Interviewer: The target is ADP-ribose pyrophosphatase from Eubacteriales, and the binder is an 87-residue minibinder.

Target sequence: MDNYSLSVGVIVIKDSKVLLVKHNYGSANGKYLNPGGFLKDGELPEEAAVREVFEETGVKISPVGMIAVRCRSNEWYMVFKADYVEGEPCANTEENDEAVFMDIDEALSNPLVTDTAKTLIQTVLCGKVIPAVDCRKNRWMYSVDNMTCV

Starting binder: SKRYKVVIVVTNDPDDDDPKKVNMEVTIKETDGGETKVEVFKMKVTKLQLAMVFAIVVQLYQVPPDNAEEQAKLISQLIALLKKFQQ

Where do they meet?

Designer: The binder's first strand pairs through backbone hydrogen bonds with target N138 to N146. Its first helix covers a largely hydrophobic patch including target M66, V69, W76 and M78. Every structure and outcome here is predicted rather than measured.

Interviewer: How does a variant with Y4->S, V6->D, I8->V and A55->M fare?

Designer: It ranks far lower than the start, which remains the running best. Binder Y4, V6 and I8 originally pair with target N146, V144 and Y142, while binder A55 touches target V69. The variant has no reliable placement. Aspartate is a poor strand former and may upset the pairing, but the changes are not separated.

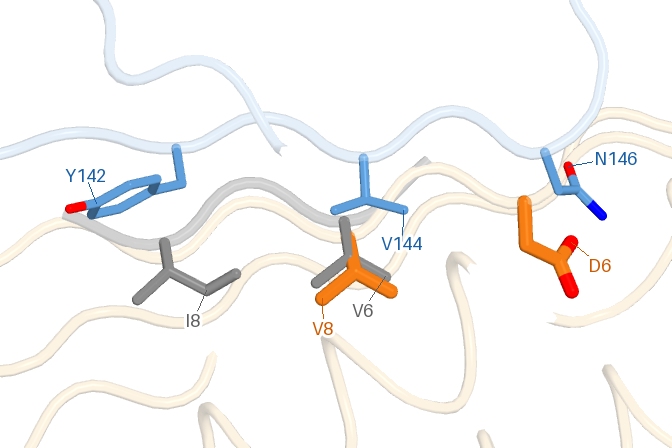
V6->D and I8->V laid onto the earlier pose near target Y142, V144 and N146, with old side chains gray, new ones orange and target residues blue. Dashes in these pictures mark polar contacts in a single prediction; the text goes by what most predictions agree on, which may be fewer bonds.

Interviewer: What about N12->Q, L48->A, M52->F and L60->I?

Designer: That also ranks far lower and is dropped. In the start, binder N12 touches target L44, binder L48 and M52 meet target W76, and binder L60 meets target V144. Reshaping the packing around that tryptophan could hurt, though the new pose is too uncertain to tell.

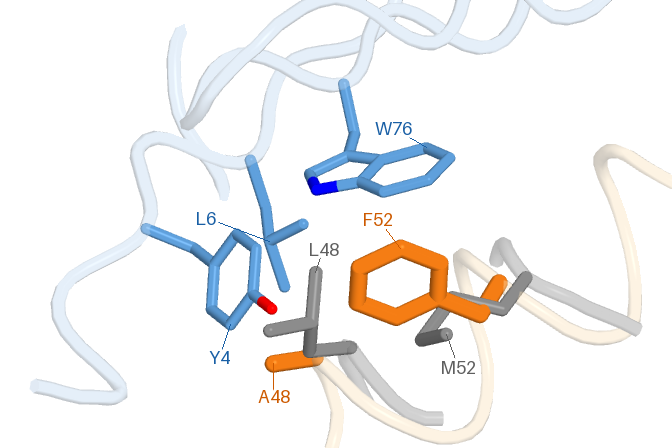
L48->A and M52->F beside target Y4, L6 and W76.

Interviewer: And N12->K alone?

Designer: It ranks higher and becomes the running best. This loop residue keeps its backbone bond to target N138 and its contact with L44. Lysine adds a salt bridge to target E47, a hydrogen bond to the G42 backbone and packing against N138. Its reach and positive charge probably suit this acidic spot.

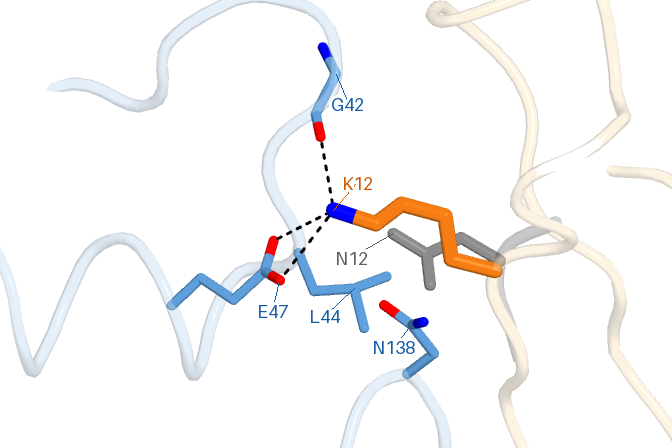
N12->K among target G42, L44, E47 and N138.

Interviewer: What does K12->Q do?

Designer: The variant ranks far lower, so lysine stays. Glutamine holds the backbone bond to target N138 and touches G42 and L44, but loses the E47 salt bridge and the G42 hydrogen bond. That suggests the charged tip matters, although it leaves unexplained why glutamine seems to cost more than the original asparagine.

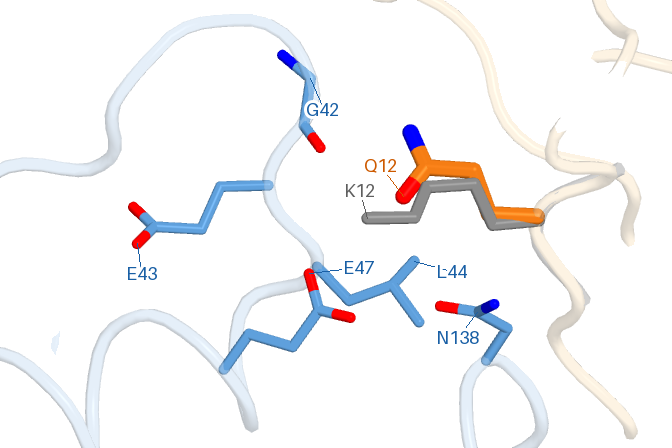
K12->Q near target G42, L44, E47 and N138.

Interviewer: How about K47->Y, in the first helix?

Designer: Tyrosine ranks far lower and is not kept. The lysine hydrogen-bonds to the backbones of target K40 and E43. Tyrosine retains the E43 bond and rests against target L6, L39 and E43, but binder K12 loses its links to target E47 and G42. The added packing apparently cannot repay those polar losses.

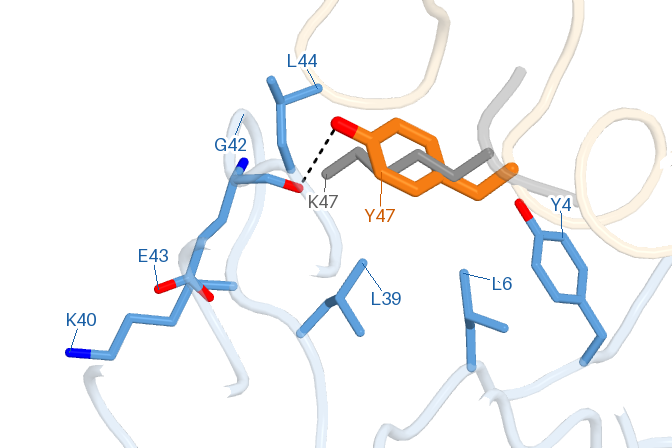
K47->Y with target L6, L39, K40 and E43.

Interviewer: Further along that helix, V57->W?

Designer: It ranks far lower, and valine stays. Valine sits against target V144, whereas the tryptophan variant cannot be placed with confidence. A large indole ring probably has no room where the helix meets the target strand.

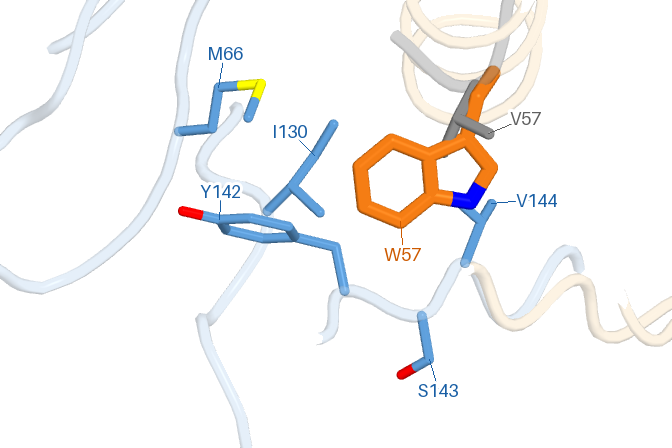
V57->W near target M66, I130, Y142 and V144.

Interviewer: And next door, V58->M?

Designer: This too ranks far lower and is discarded. Valine touches target M66, A68 and I130; methionine gives up A68 and picks up I67 and V69. The contacts alone don't explain the drop, but a compact, branched side chain may fit better than a long, flexible one.

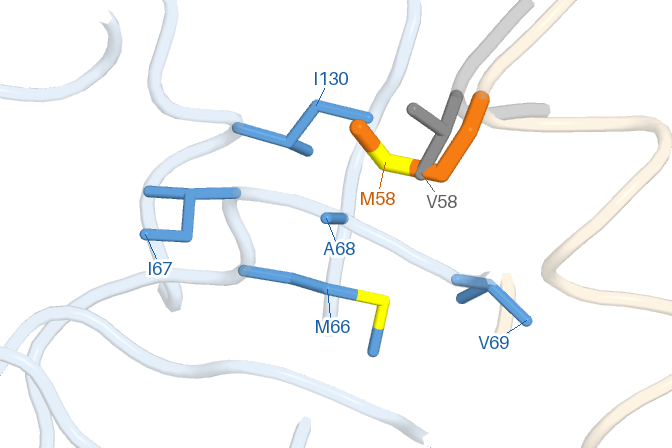
V58->M against target M66, I67, A68, V69 and I130.

Interviewer: What happens with Y4->W, I8->K, K12->R and L60->Y?

Designer: The combination ranks far lower, leaving the running best unchanged. Beforehand, binder Y4 and I8 pair with the target strand, binder K12 bridges to target E47, and binder L60 has no consistent contact. No dependable pose emerges afterward, and arginine cannot be judged apart from the other changes.

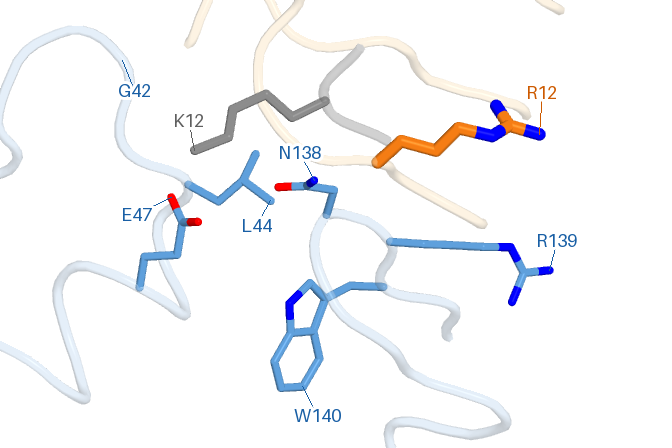
K12->R laid onto the earlier pose, near target G42, L44, E47 and N138.

Interviewer: What about R3->K, on the first strand?

Designer: It ranks far higher and is carried forward. Both side chains lie against target M147, so the local contact doesn't explain the gain. Its neighbors do change: binder K2 gains a backbone hydrogen bond to target N146, and binder Y4 now touches target V144 and D145. Lysine may let this end of the strand settle more closely.

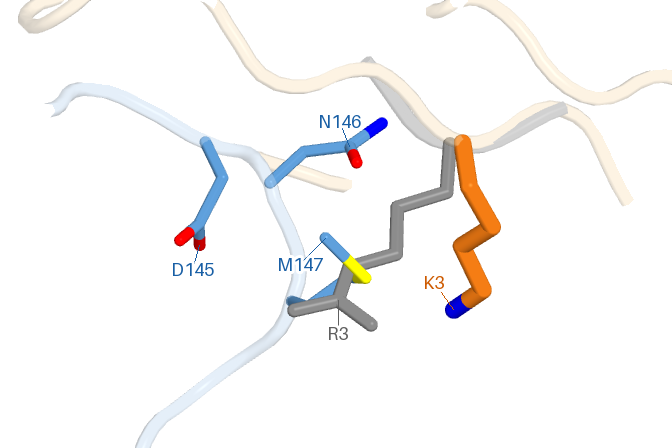
R3->K beside target D145, N146 and M147.

Interviewer: And Y4->M in the binder?

Designer: That ranks lower, so the running best stands. Tyrosine spans target V144, D145 and N146, while methionine touches only N146, pairing with its backbone. Elsewhere, binder K47 loses target L39, and binder L60 replaces V57 against target V144. Losing the ring's broad surface is a plausible cause.

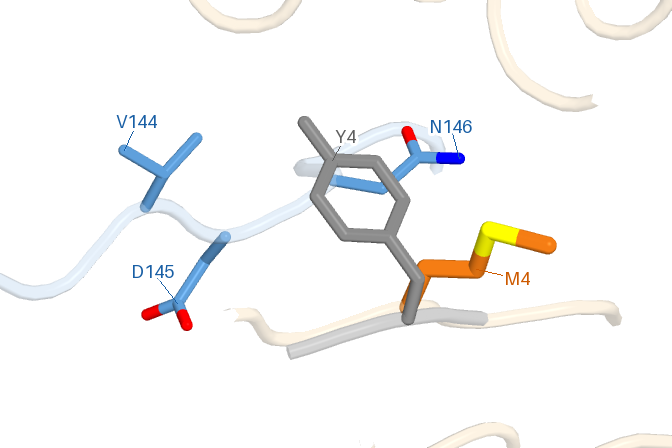
Y4->M alongside target V144, D145 and N146.

Interviewer: How does Y4->M do with A51->F, Y61->H and Q71->N?

Designer: Together they rank higher, and all four enter the running best. Binder M4 now pairs with the backbones of target N146 and M147 and touches C149. In the first helix, A51 reaches only target W76 and M78, whereas phenylalanine also reaches target L6, L39 and P45, plausibly filling a hydrophobic hollow. Binder H61 preserves tyrosine's contacts, including a hydrogen bond to the target V129 backbone.

In the second helix, Q71->N trades a hydrogen bond to target N146 for one to the T148 backbone. Binder K2 shifts its bond from target N146 to C149, and binder P65 gains one with target T148. The target's tail is more fully engaged, but no single change can take the credit.

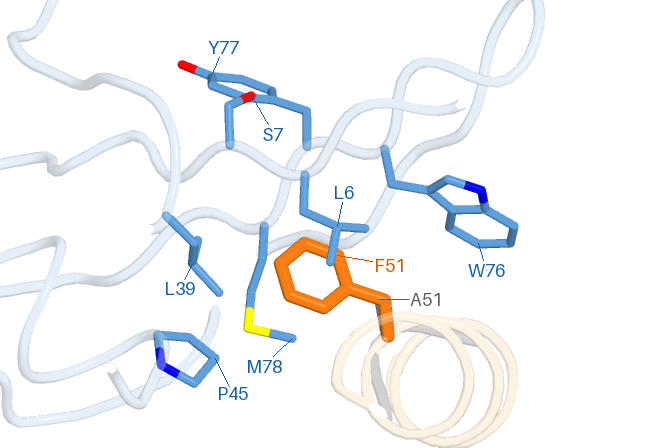
A51->F among target L6, L39, P45, W76 and M78.

Interviewer: What does V58->I give?

Designer: It ranks about the same, so valine is retained. Isoleucine keeps valine's current contacts with target M66, A68 and V69 and adds I67 and I130, while binder K12 stops packing against target N138. Given the methionine result, this position seems to prefer branching near the backbone.

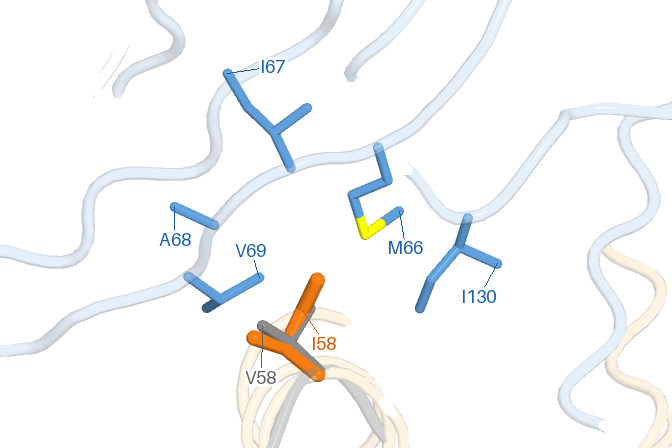
V58->I against target M66, I67, A68, V69 and I130.

Interviewer: And Q62->N?

Designer: The ranking hardly moves, and glutamine stays. In the first helix, glutamine only grazes target I67, and asparagine just brushes target K128. Neither seems to contribute much.

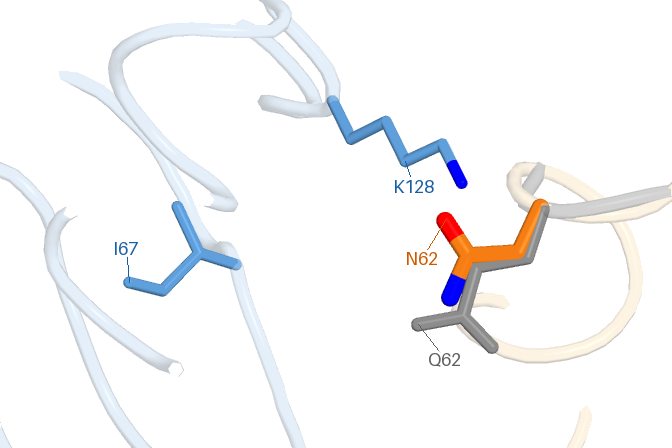
Q62->N near target I67 and K128.

Interviewer: How about T11->E, on the first strand?

Designer: It ranks roughly level and is not adopted. Both residues lean on target R139. Glutamate could in principle form a salt bridge with that arginine, but none is predicted.

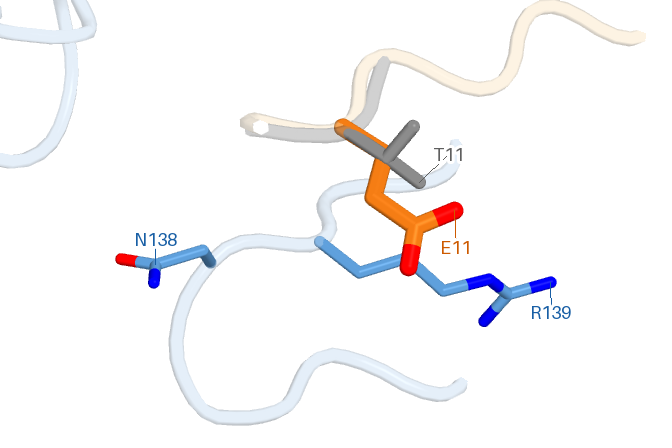
T11->E beside target N138 and R139.

Interviewer: What of I8->F, F51->Q, F54->L and E69->D?

Designer: That variant ranks far lower and is set aside. In the running best, binder I8 pairs with target Y142, binder F51 and F54 share the patch around target M78, and binder E69 skims target V150. The variant has no trustworthy pose. Replacing both rings, one with a polar amide, may undermine the hydrophobic packing, though the other changes could contribute.

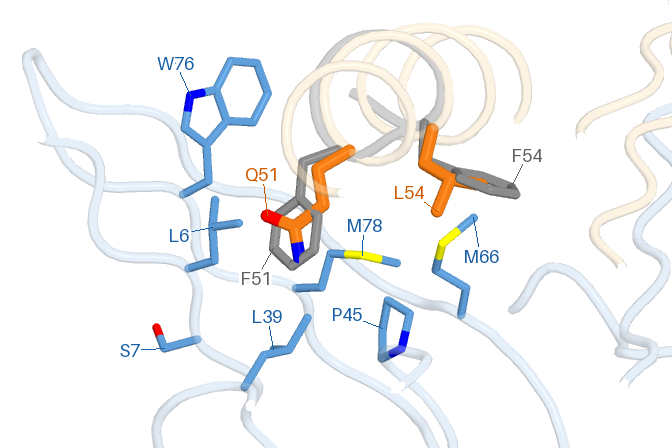
F51->Q and F54->L with target L6, L39, P45, M66, W76 and M78.

Interviewer: And V9->I?

Designer: The two rank about equally, and valine remains. Either strand residue touches target R139 and M141, so the extra carbon finds no new partner.

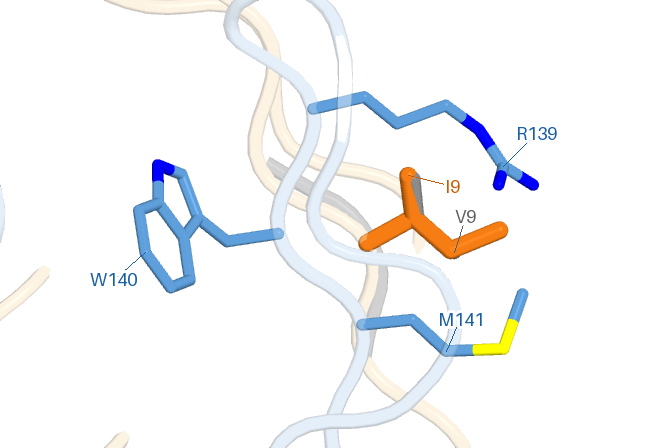
V9->I alongside target R139, W140 and M141.

Interviewer: What about I8->V by itself?

Designer: Its rank is essentially unchanged, and isoleucine stays. The backbone bond to target Y142 survives, as might be expected between two good strand formers. This hints that I8->V is not what sinks the first variant, although the surrounding sequence now differs.

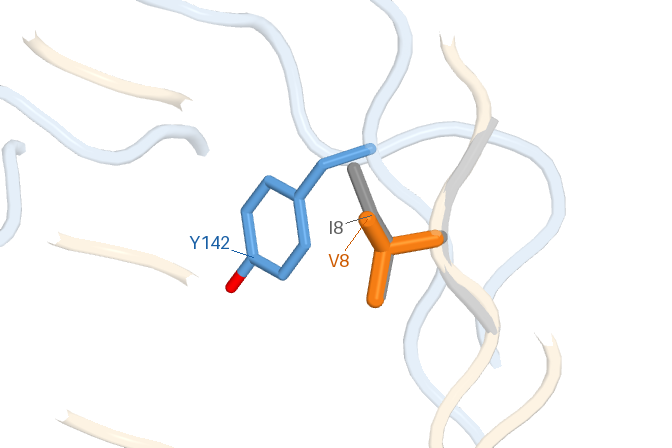
I8->V opposite target Y142.

Interviewer: And N23->K, on the second strand?

Designer: It ranks about level and is not taken up. Neither residue contacts the target consistently. Binder T11 loses its contact with target R139 at no apparent cost.

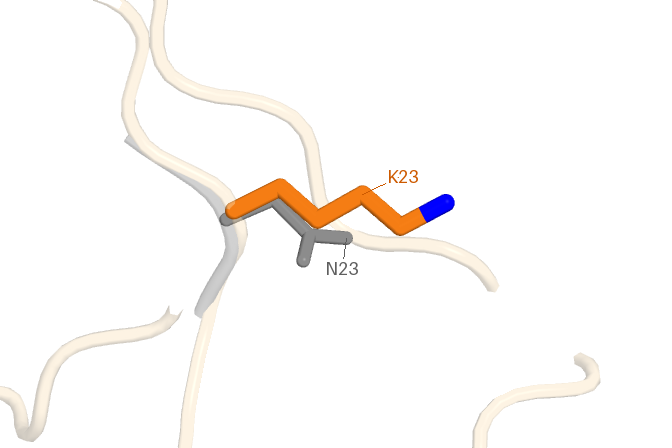
N23->K, with no target residue close enough to be drawn.

Interviewer: Which design comes out best overall?

Designer: The one carrying R3->K, Y4->M, N12->K, A51->F, Y61->H and Q71->N. It ranks far higher than the start, and its interface is confidently predicted.

Its sequence: SKKMKVVIVVTKDPDDDDPKKVNMEVTIKETDGGETKVEVFKMKVTKLQLFMVFAIVVQLHQVPPDNAEENAKLISQLIALLKKFQQ

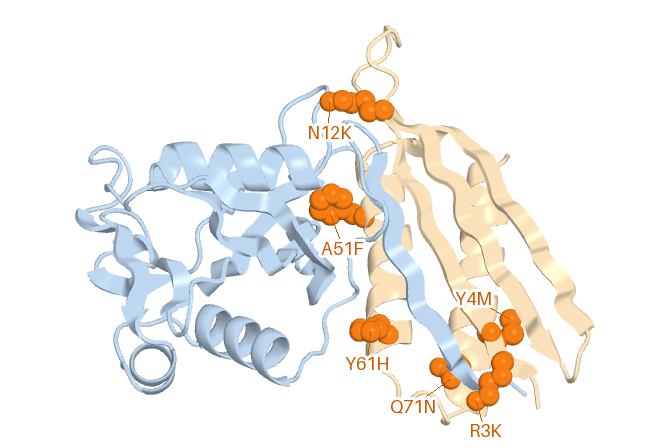
The whole final complex, with the target pale blue, the binder pale orange and side chains that differ from the start as orange spheres.

Interviewer: So what does this target want from a binder?

Designer: The predictions favor a strand paired along target N138 to C149, with strand-forming residues at binder positions 6, 8 and 10. Valine or isoleucine serves at 8 and 9. They favor lysine over arginine at binder position 3, and lysine at 12 to reach target E47 and G42.

On the binder's first helix, they favor hydrophobic side chains over target M66, W76 and M78, with valine or isoleucine at 58. The best design has phenylalanines at 51 and 54 and a hydrogen-bonding ring at 61, though none is tested alone. Binder positions 11, 23 and 62 tolerate the changes tried.

In the binder, the predictions argue against glutamine at 12, tyrosine at 47, tryptophan at 57 and methionine at 58, and against methionine at 4 without its accompanying changes. Touching more of the target does not by itself make a design rank higher.